The target was acylphosphatase from Halobacteria.

Target sequence: MSDSSRTRAHVYVSGHVQGVYYRATTRDTARDLGVDGWVKNLSDGRVEAVFEGPRDDVESMVQWCHDGSPMASVDDVDVTYEDPKGETGFRVER

Starting minibinder sequence: SNYPNAWKLLEEQLKKVPKRILELIKKETEEFRKAYEDFKKKYGNDPKKFYEFMKTKAFQRISKIMYILDDLMTGEITEEEALKKLKELLANQ

Structure prediction before any mutation:
């Protein structure tokens, strides 16, 4: 079944965003919204995520990234939009 | 911003943590709660002051604990592995 309305956002989040439940909270929030993709910690201290799904839901996740988890301090959210790649479910990546 | 409710939101996330681990880190989470409440009373929602709060030892200690819990909640480590790492972390304080 085709979903021509799907959007894919590729996000890099900077700040104090590791070790503050950012990945787990991103996963839980994405799953609650039905957004597919993944999130992972980068060795440089950033969080990288991909959100794929209906445009409004993907935009909600991107806006959520600016707040993040309770103890996070987000300095920047860098977003690039890409063609959908058929993500299914939401997972934490290594 | 999540600053006004940061402890309440963290408390909600901690409810997902196994009870054995919560008991192990209870002192550290309570110390952080008090530090955050004192900070909030003194500085309210000032983002520059919150950035300074993040540099304190109280914040740094809880951040190291939360790093381990983050791996547990994502499934990267087991409960037993998390307990081991937490015990080592706390023994080095």
């Amino acid at each position: 079944m085709s979903d021509s309305s799907r959007t894919r956002a590729h996000v890099y989040v900077s700040g104090h965003v590791q070790g503050v439940y950012y990945r787990a909270t991103t996963r839980d929030t994405a799953r609650d919204l039905g957004v597919d993709g993944w999130v992972k910690n980068l060795s440089d201290g950033r969080v990288e995520a991909v959100f794929e799904g209906p445009r409004d839901d993907v935009e909600s996740m991107v806006q959520w990234c600016h707040d993040g988890s309770p103890m996070a301090s987000v300095d920047d959210v860098d977003v690039t939009y890409e063609d959908p790649k058929g993500e299914t479910g939401f997972r934490v990546e290594r | 911003s999540n600053y006004p409710n940061a402890w309440k939101l963290l408390e909600e996330q901690l409810k997902k943590v196994p009870k054995r681990i919560l008991e192990l880190i209870k002192k550290e989470t309570e110390e952080f709660r008090k530090a955050y409440e004192d900070f909030k009373k003194k500085y309210g929602n000032d983002p520059k002051k919150f950035y300074e709060f993040m540099k304190t030892k109280a914040f740094q200690r809880i951040s190291k604990i939360m790093y381990i819990l983050d791996d547990l909640m994502t499934g990267e480590i087991t409960e037993e592995e998390a307990l081991k790492k937490l015990k080592e972390l706390l023994a080095n304080q």

All structures and outcomes described here were computed with a structural model and have not been verified by experiment.

## Variant 1

Changing the binder's L to F at position 69 and D to L at position 70 was predicted to worsen binding relative to the starting design, the initial baseline. Both original residues lay in helix 4 against target Y21, and D70 formed a salt bridge with target R23 that leucine cannot make. The variant could not be placed reliably, and the two effects were not separable.

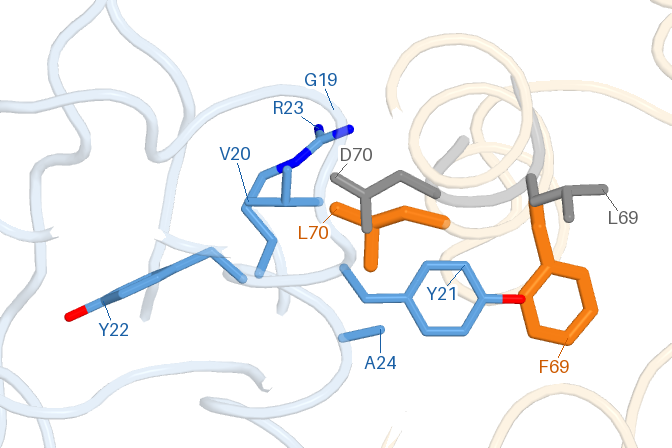
Changes at positions 69 (L to F) and 70 (D to L) on the baseline pose, with old side chains gray, new ones orange and target G19–A24 blue. The close-ups each come from a single predicted structure, whose polar contacts are dashed; some don't hold up in repeat predictions, and the text doesn't count them.

## Variant 2

With N to D at position 2 and Y to E at position 67, the binder was predicted to bind worse. Its loop residue N2 had hydrogen-bonded to the target G68 backbone, while Y67 in helix 4 had hydrogen-bonded to target Q18 and rested against Q18 and G19. No dependable pose emerged to show which change mattered.

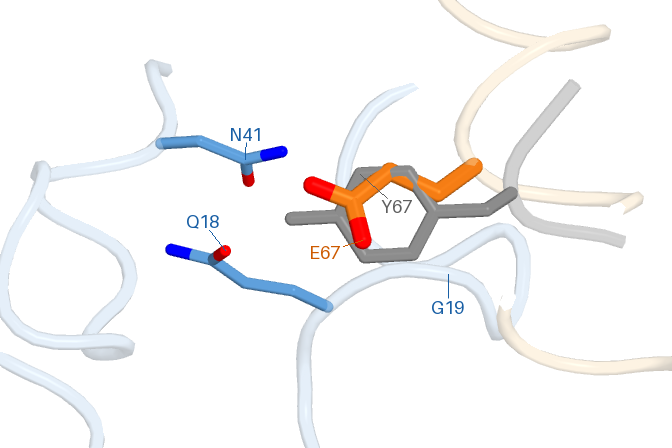
Y to E at position 67, beside target Q18, G19 and N41.

## Variant 3

Y to F at position 3, paired with D to L at position 70, gave worse predicted binding and an uncertain pose. Binder Y3, in a loop, had only grazed target S73, making the lost charge at position 70 the likelier cause.

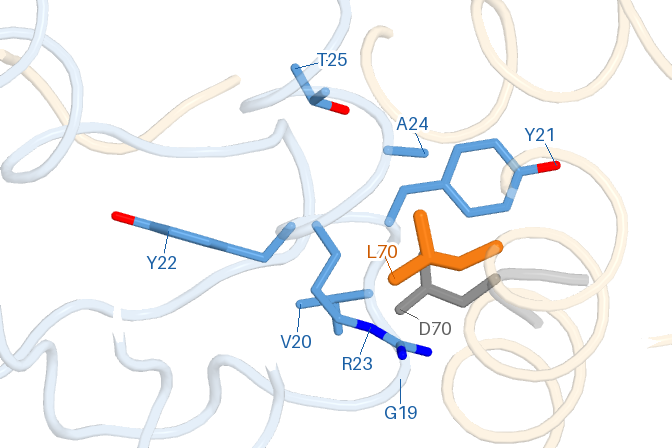
D to L at position 70, overlaid on the baseline pose near target G19–T25.

## Variant 4

D to W at position 70 alone was predicted to weaken binding. No reliable pose was found, but a bulky, neutral ring cannot replace the salt bridge to target R23.

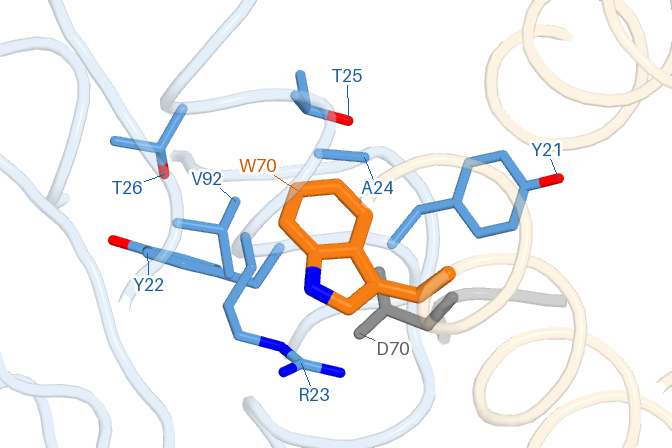
D to W at position 70, overlaid on the baseline pose near target Y21–T26 and V92.

## Variant 5

A variant with D to K at position 70 was predicted to bind worse. Its placement was uncertain, although a positive side chain would plausibly be repelled by target R23.

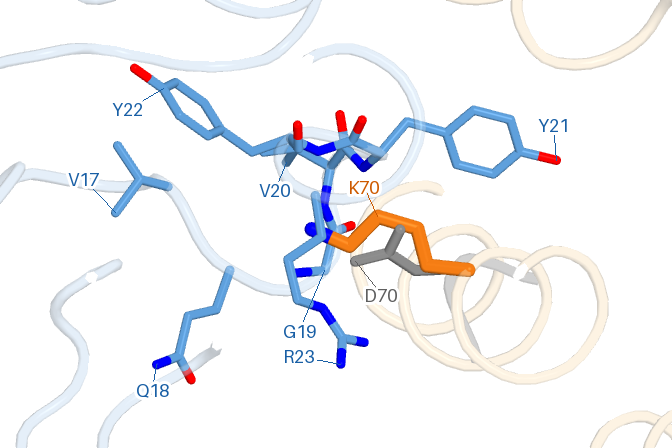
D to K at position 70, overlaid on the baseline pose near target V17–R23.

## Variant 6

M to D at position 54 improved predicted binding and was carried forward. In binder helix 3, methionine had leaned on target H16 and S73, whereas aspartate made no persistent contact. The salt bridge between binder K16 and target D28 also disappeared, so the contacts did not explain the gain.

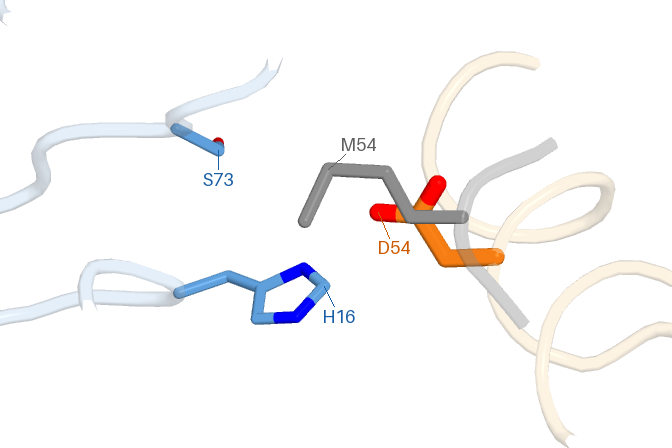
M to D at position 54, beside target H16 and S73.

## Variant 7

Changing D to E at position 70 made predicted binding worse. In this baseline, binder D70 paired with target R23 and hydrogen-bonded to the backbone of target G19 and Y21. Glutamate kept the charge but gave no trustworthy pose, suggesting that its extra length fitted this arrangement poorly.

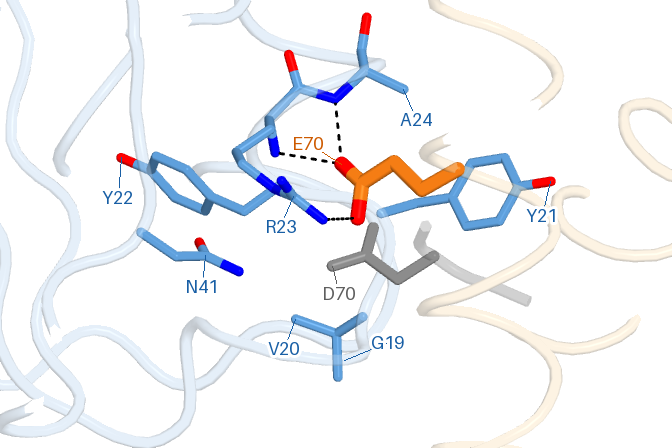
D to E at position 70, near target G19–A24 and N41.

## Variant 8

With E to L at position 76, the design was predicted to bind better and became the baseline. This binder loop position had only brushed target R23, V92 and R94 in the preceding baseline. Leucine settled against V92 and R94, and its backbone hydrogen-bonded to R94. A nonpolar side chain probably suited the valine and the arginine's aliphatic stem.

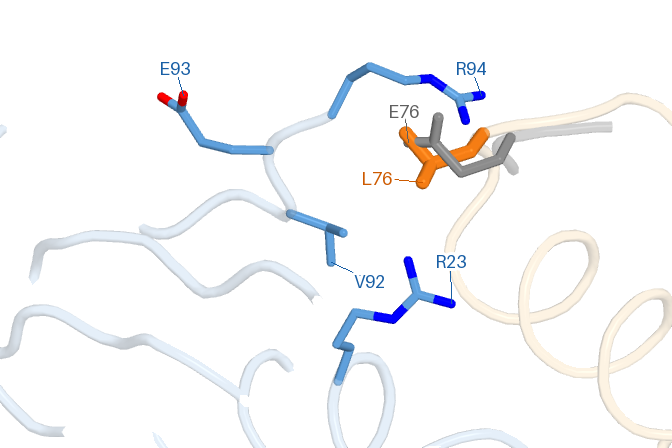
E to L at position 76, near target R23 and V92–R94.

## Variant 9

D to Y at position 71 and M to L at position 73 together gave far worse predicted binding. In binder helix 4, D71 had supplied a second salt bridge to target R23, and M73 had touched target Y21. Losing the charge may have been costly, but the pose was unresolved and neither change was tested alone.

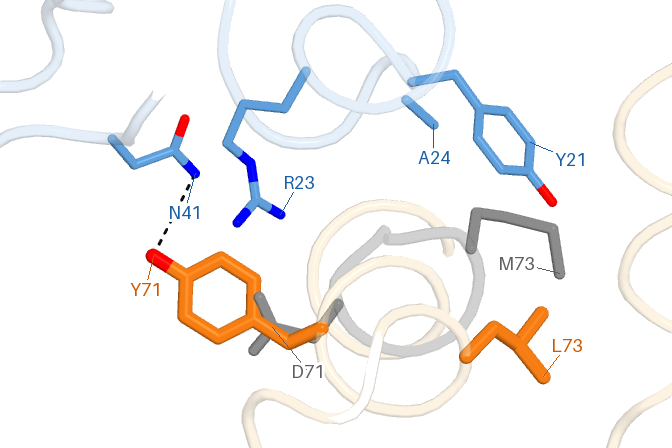
D to Y at position 71 and M to L at position 73, near target Y21, R23, A24 and N41.

## Variant 10

S to A at position 1 was predicted to worsen binding. The binder's terminal serine had made no stable contact, and alanine only skimmed target H16 and S73. A hydrogen bond from binder N2 to the target M71 backbone was lost, so the effect may have been indirect.

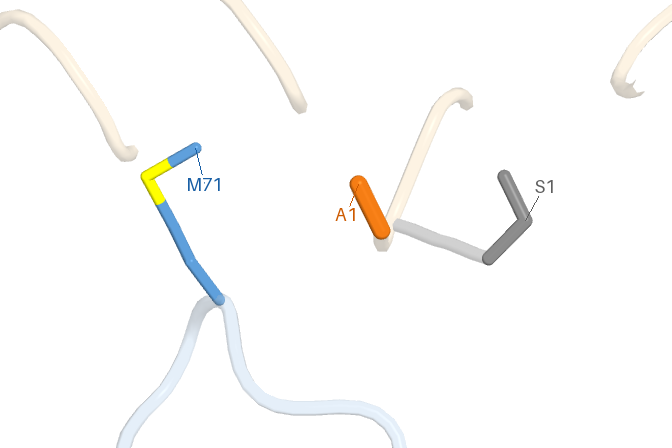
S to A at position 1 near target M71, with the baseline overlaid on the variant's pose.

## Variant 11

The binder carrying E to A at position 12 and D to F at position 70 was predicted to bind far worse. Its E12, in helix 1, had lain against target M71, and phenylalanine could not reproduce the polar bonds of binder D70. No credible pose was obtained, and both changes may have contributed.

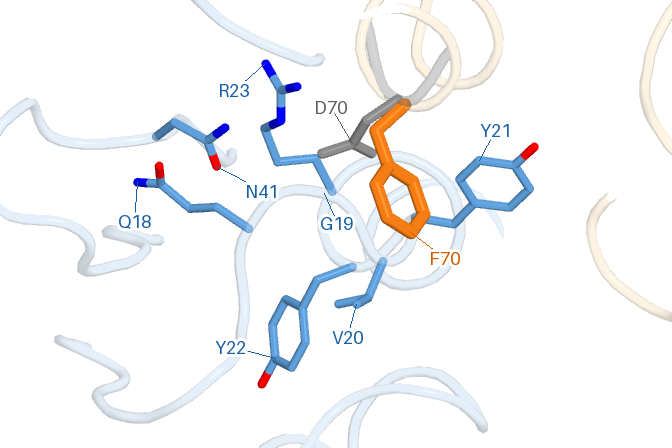
D to F at position 70, overlaid on the baseline pose near target Q18–R23 and N41.

## Variant 12

D to E at position 70, now in the baseline containing L76, gave worse predicted binding. The pose shifted, with glutamate keeping the bridge to target R23 and hydrogen-bonding to the backbone of target Y22, R23 and A24. Binder A6, L9 and D54 gained contacts, but N2 and Q13 lost hydrogen bonds to target M71 and Y21, respectively, in an apparently unfavorable exchange.

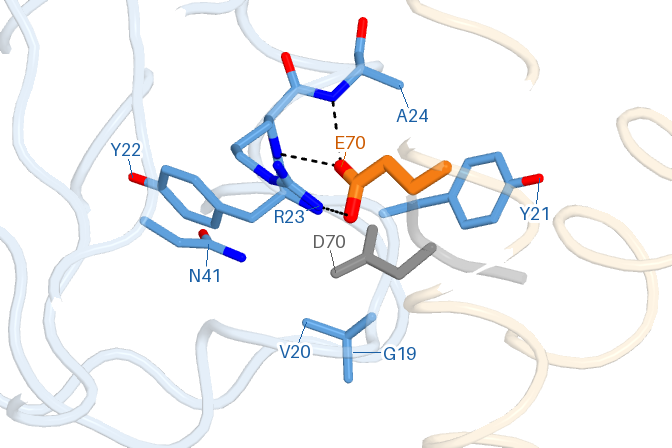
D to E at position 70, beside target G19–A24 and N41.

## Variant 13

Combining L to F at position 9 with D to E at position 70 produced a design predicted to bind far better, and both changes were kept. In binder helix 1, L9 had contacted only target M71, whereas F9 spanned target Y21, S69, P70 and M71. The pose shifted, and binder E70 again bridged to target R23 and bonded to the Y22–A24 backbone, at the start of a helix where free amide groups typically welcome a carboxylate. Binder F32 and F59 also reached target M71 and H16, respectively.

Only F9 distinguished this design from variant 12, so it accounted for the gain when E70 was present, perhaps by bracing the shifted pose. It was not tested with D70.

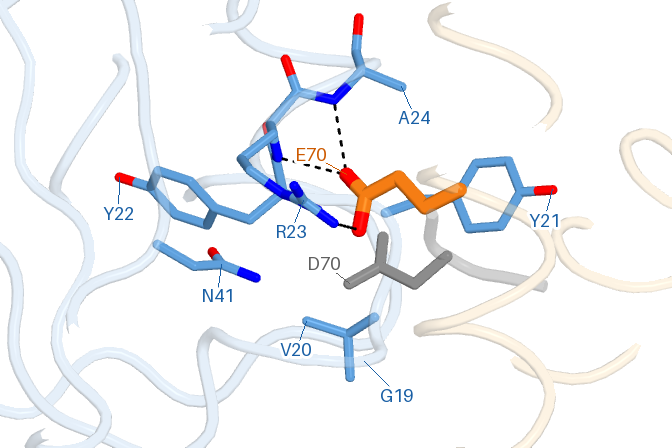
D to E at position 70, with target G19–A24 and N41.

## Variant 14

D to Q at position 54 and M to E at position 73 were jointly predicted to improve binding, and both entered the baseline. Binder D54 had by now touched target H16 and hydrogen-bonded to target S73. The longer glutamine preserved both contacts and added a hydrogen bond to the target M71 backbone. Binder M73 had scarcely reached target Y21 and R27, whereas E73 formed a salt bridge with R27, albeit near the negative target D28. Elsewhere, binder F50 met target M71, while binder N2 and S63 lost hydrogen bonds. Either change could have supplied the benefit.

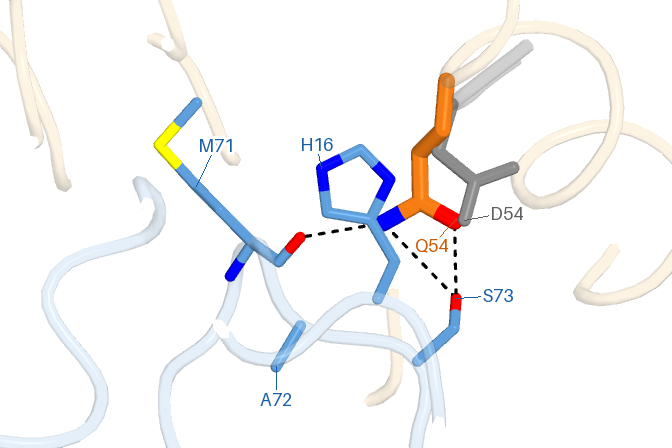
D to Q at position 54, near target H16 and M71–S73.

## Variant 15

Predicted binding was far worse with F to S at position 9 and M to K at position 66. Binder S9 reached only target P70, giving up Y21, S69 and M71. In helix 4, binder K66 lost target G19 but stayed against Y21 and M71, placing a charge among largely nonpolar side chains. Both changes plausibly hurt, despite new contacts from the binder's N terminus.

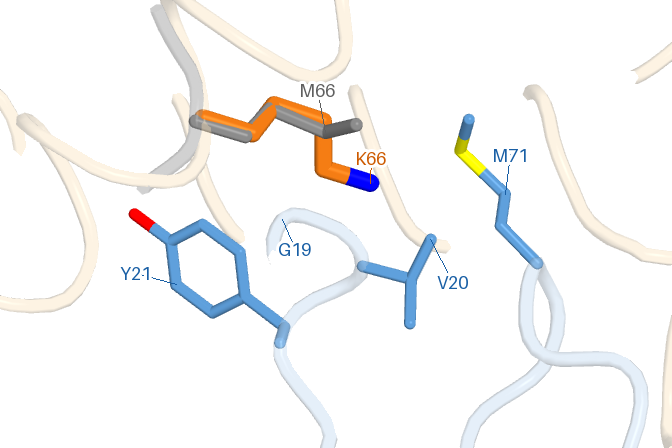
M to K at position 66, near target G19–Y21 and M71.

## Variant 16

A variant with F to R at position 50 and E to R at position 70 was predicted to bind far worse. Binder F50, in helix 3, had rested on target M71, and E70 had paired with target R23. Arginine probably suited neither site, although no reliable pose was available to confirm this.

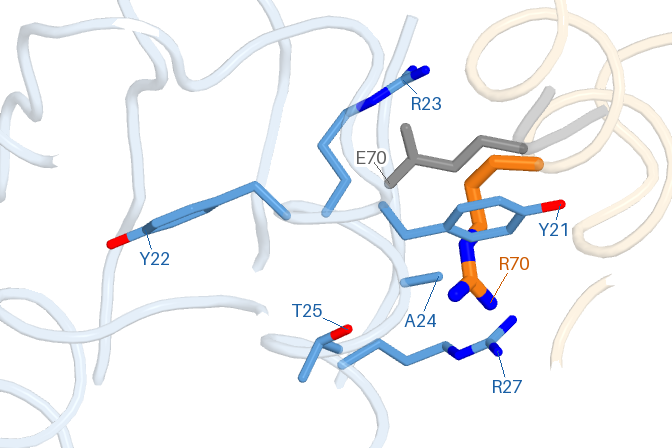
E to R at position 70, overlaid on the baseline pose near target Y21–T25 and R27.

## Variant 17

F to M at position 9 and E to M at position 70 led to far worse predicted binding. Binder M9 still covered target Y21, P70 and M71, exchanging S69 for T25. Binder M70 stayed against target Y21, R23 and A24 but lacked the salt bridge and backbone hydrogen bonds, and binder Y67 parted from target N41. The polar losses offered the likelier explanation, though the changes were not separated.

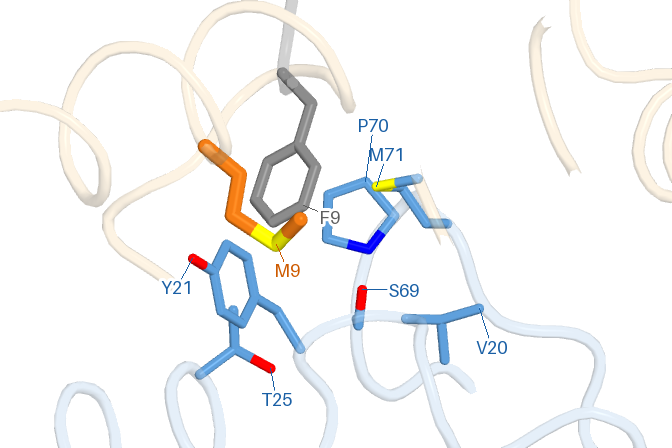
F to M at position 9, near target Y21, T25 and S69–M71.

## Final design and target preferences

Variant 14 was the best design overall and was predicted to bind far better than the start, from which it differed by F9, Q54, E70, E73 and L76.

Final sequence: SNYPNAWKFLEEQLKKVPKRILELIKKETEEFRKAYEDFKKKYGNDPKKFYEFQKTKAFQRISKIMYILEDLETGLITEEEALKKLKELLANQ

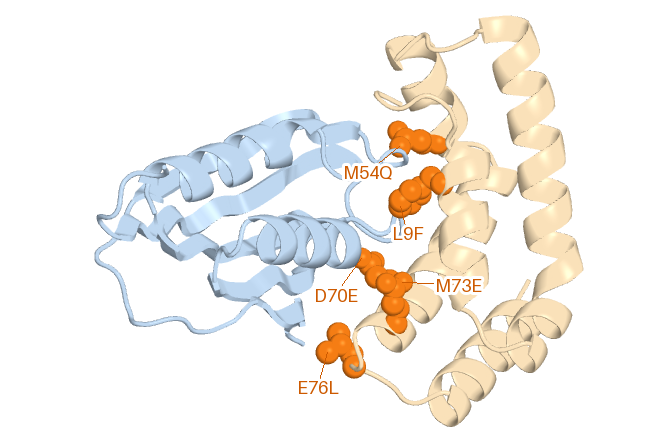
The final complex, with the target pale blue, the binder pale orange and side chains differing from the start as orange spheres.

The predictions favored a carboxylate at binder position 70, engaging target R23 and the nearby backbone, with D71 as a second partner for R23. Glutamate was preferred only when introduced with F9, and otherwise aspartate fared better. They also favored nonpolar cover over target Y21, P70 and M71, provided by an aromatic ring at binder position 9 together with F32, F50, F59 and M66.

Around this core, the favored design placed leucine at position 76 against target V92 and R94, and kept Y67 against target Q18, G19 and N41. Binder Q54, hydrogen-bonding to target M71 and S73, and E73, facing target R27, were supported only as a pair.

The predictions argued against neutral or positive residues at position 70. On the weaker evidence of paired changes, they also disfavored a small polar residue at position 9, positive charge at 50 or 66, and loss of the binder's Y67 or D71.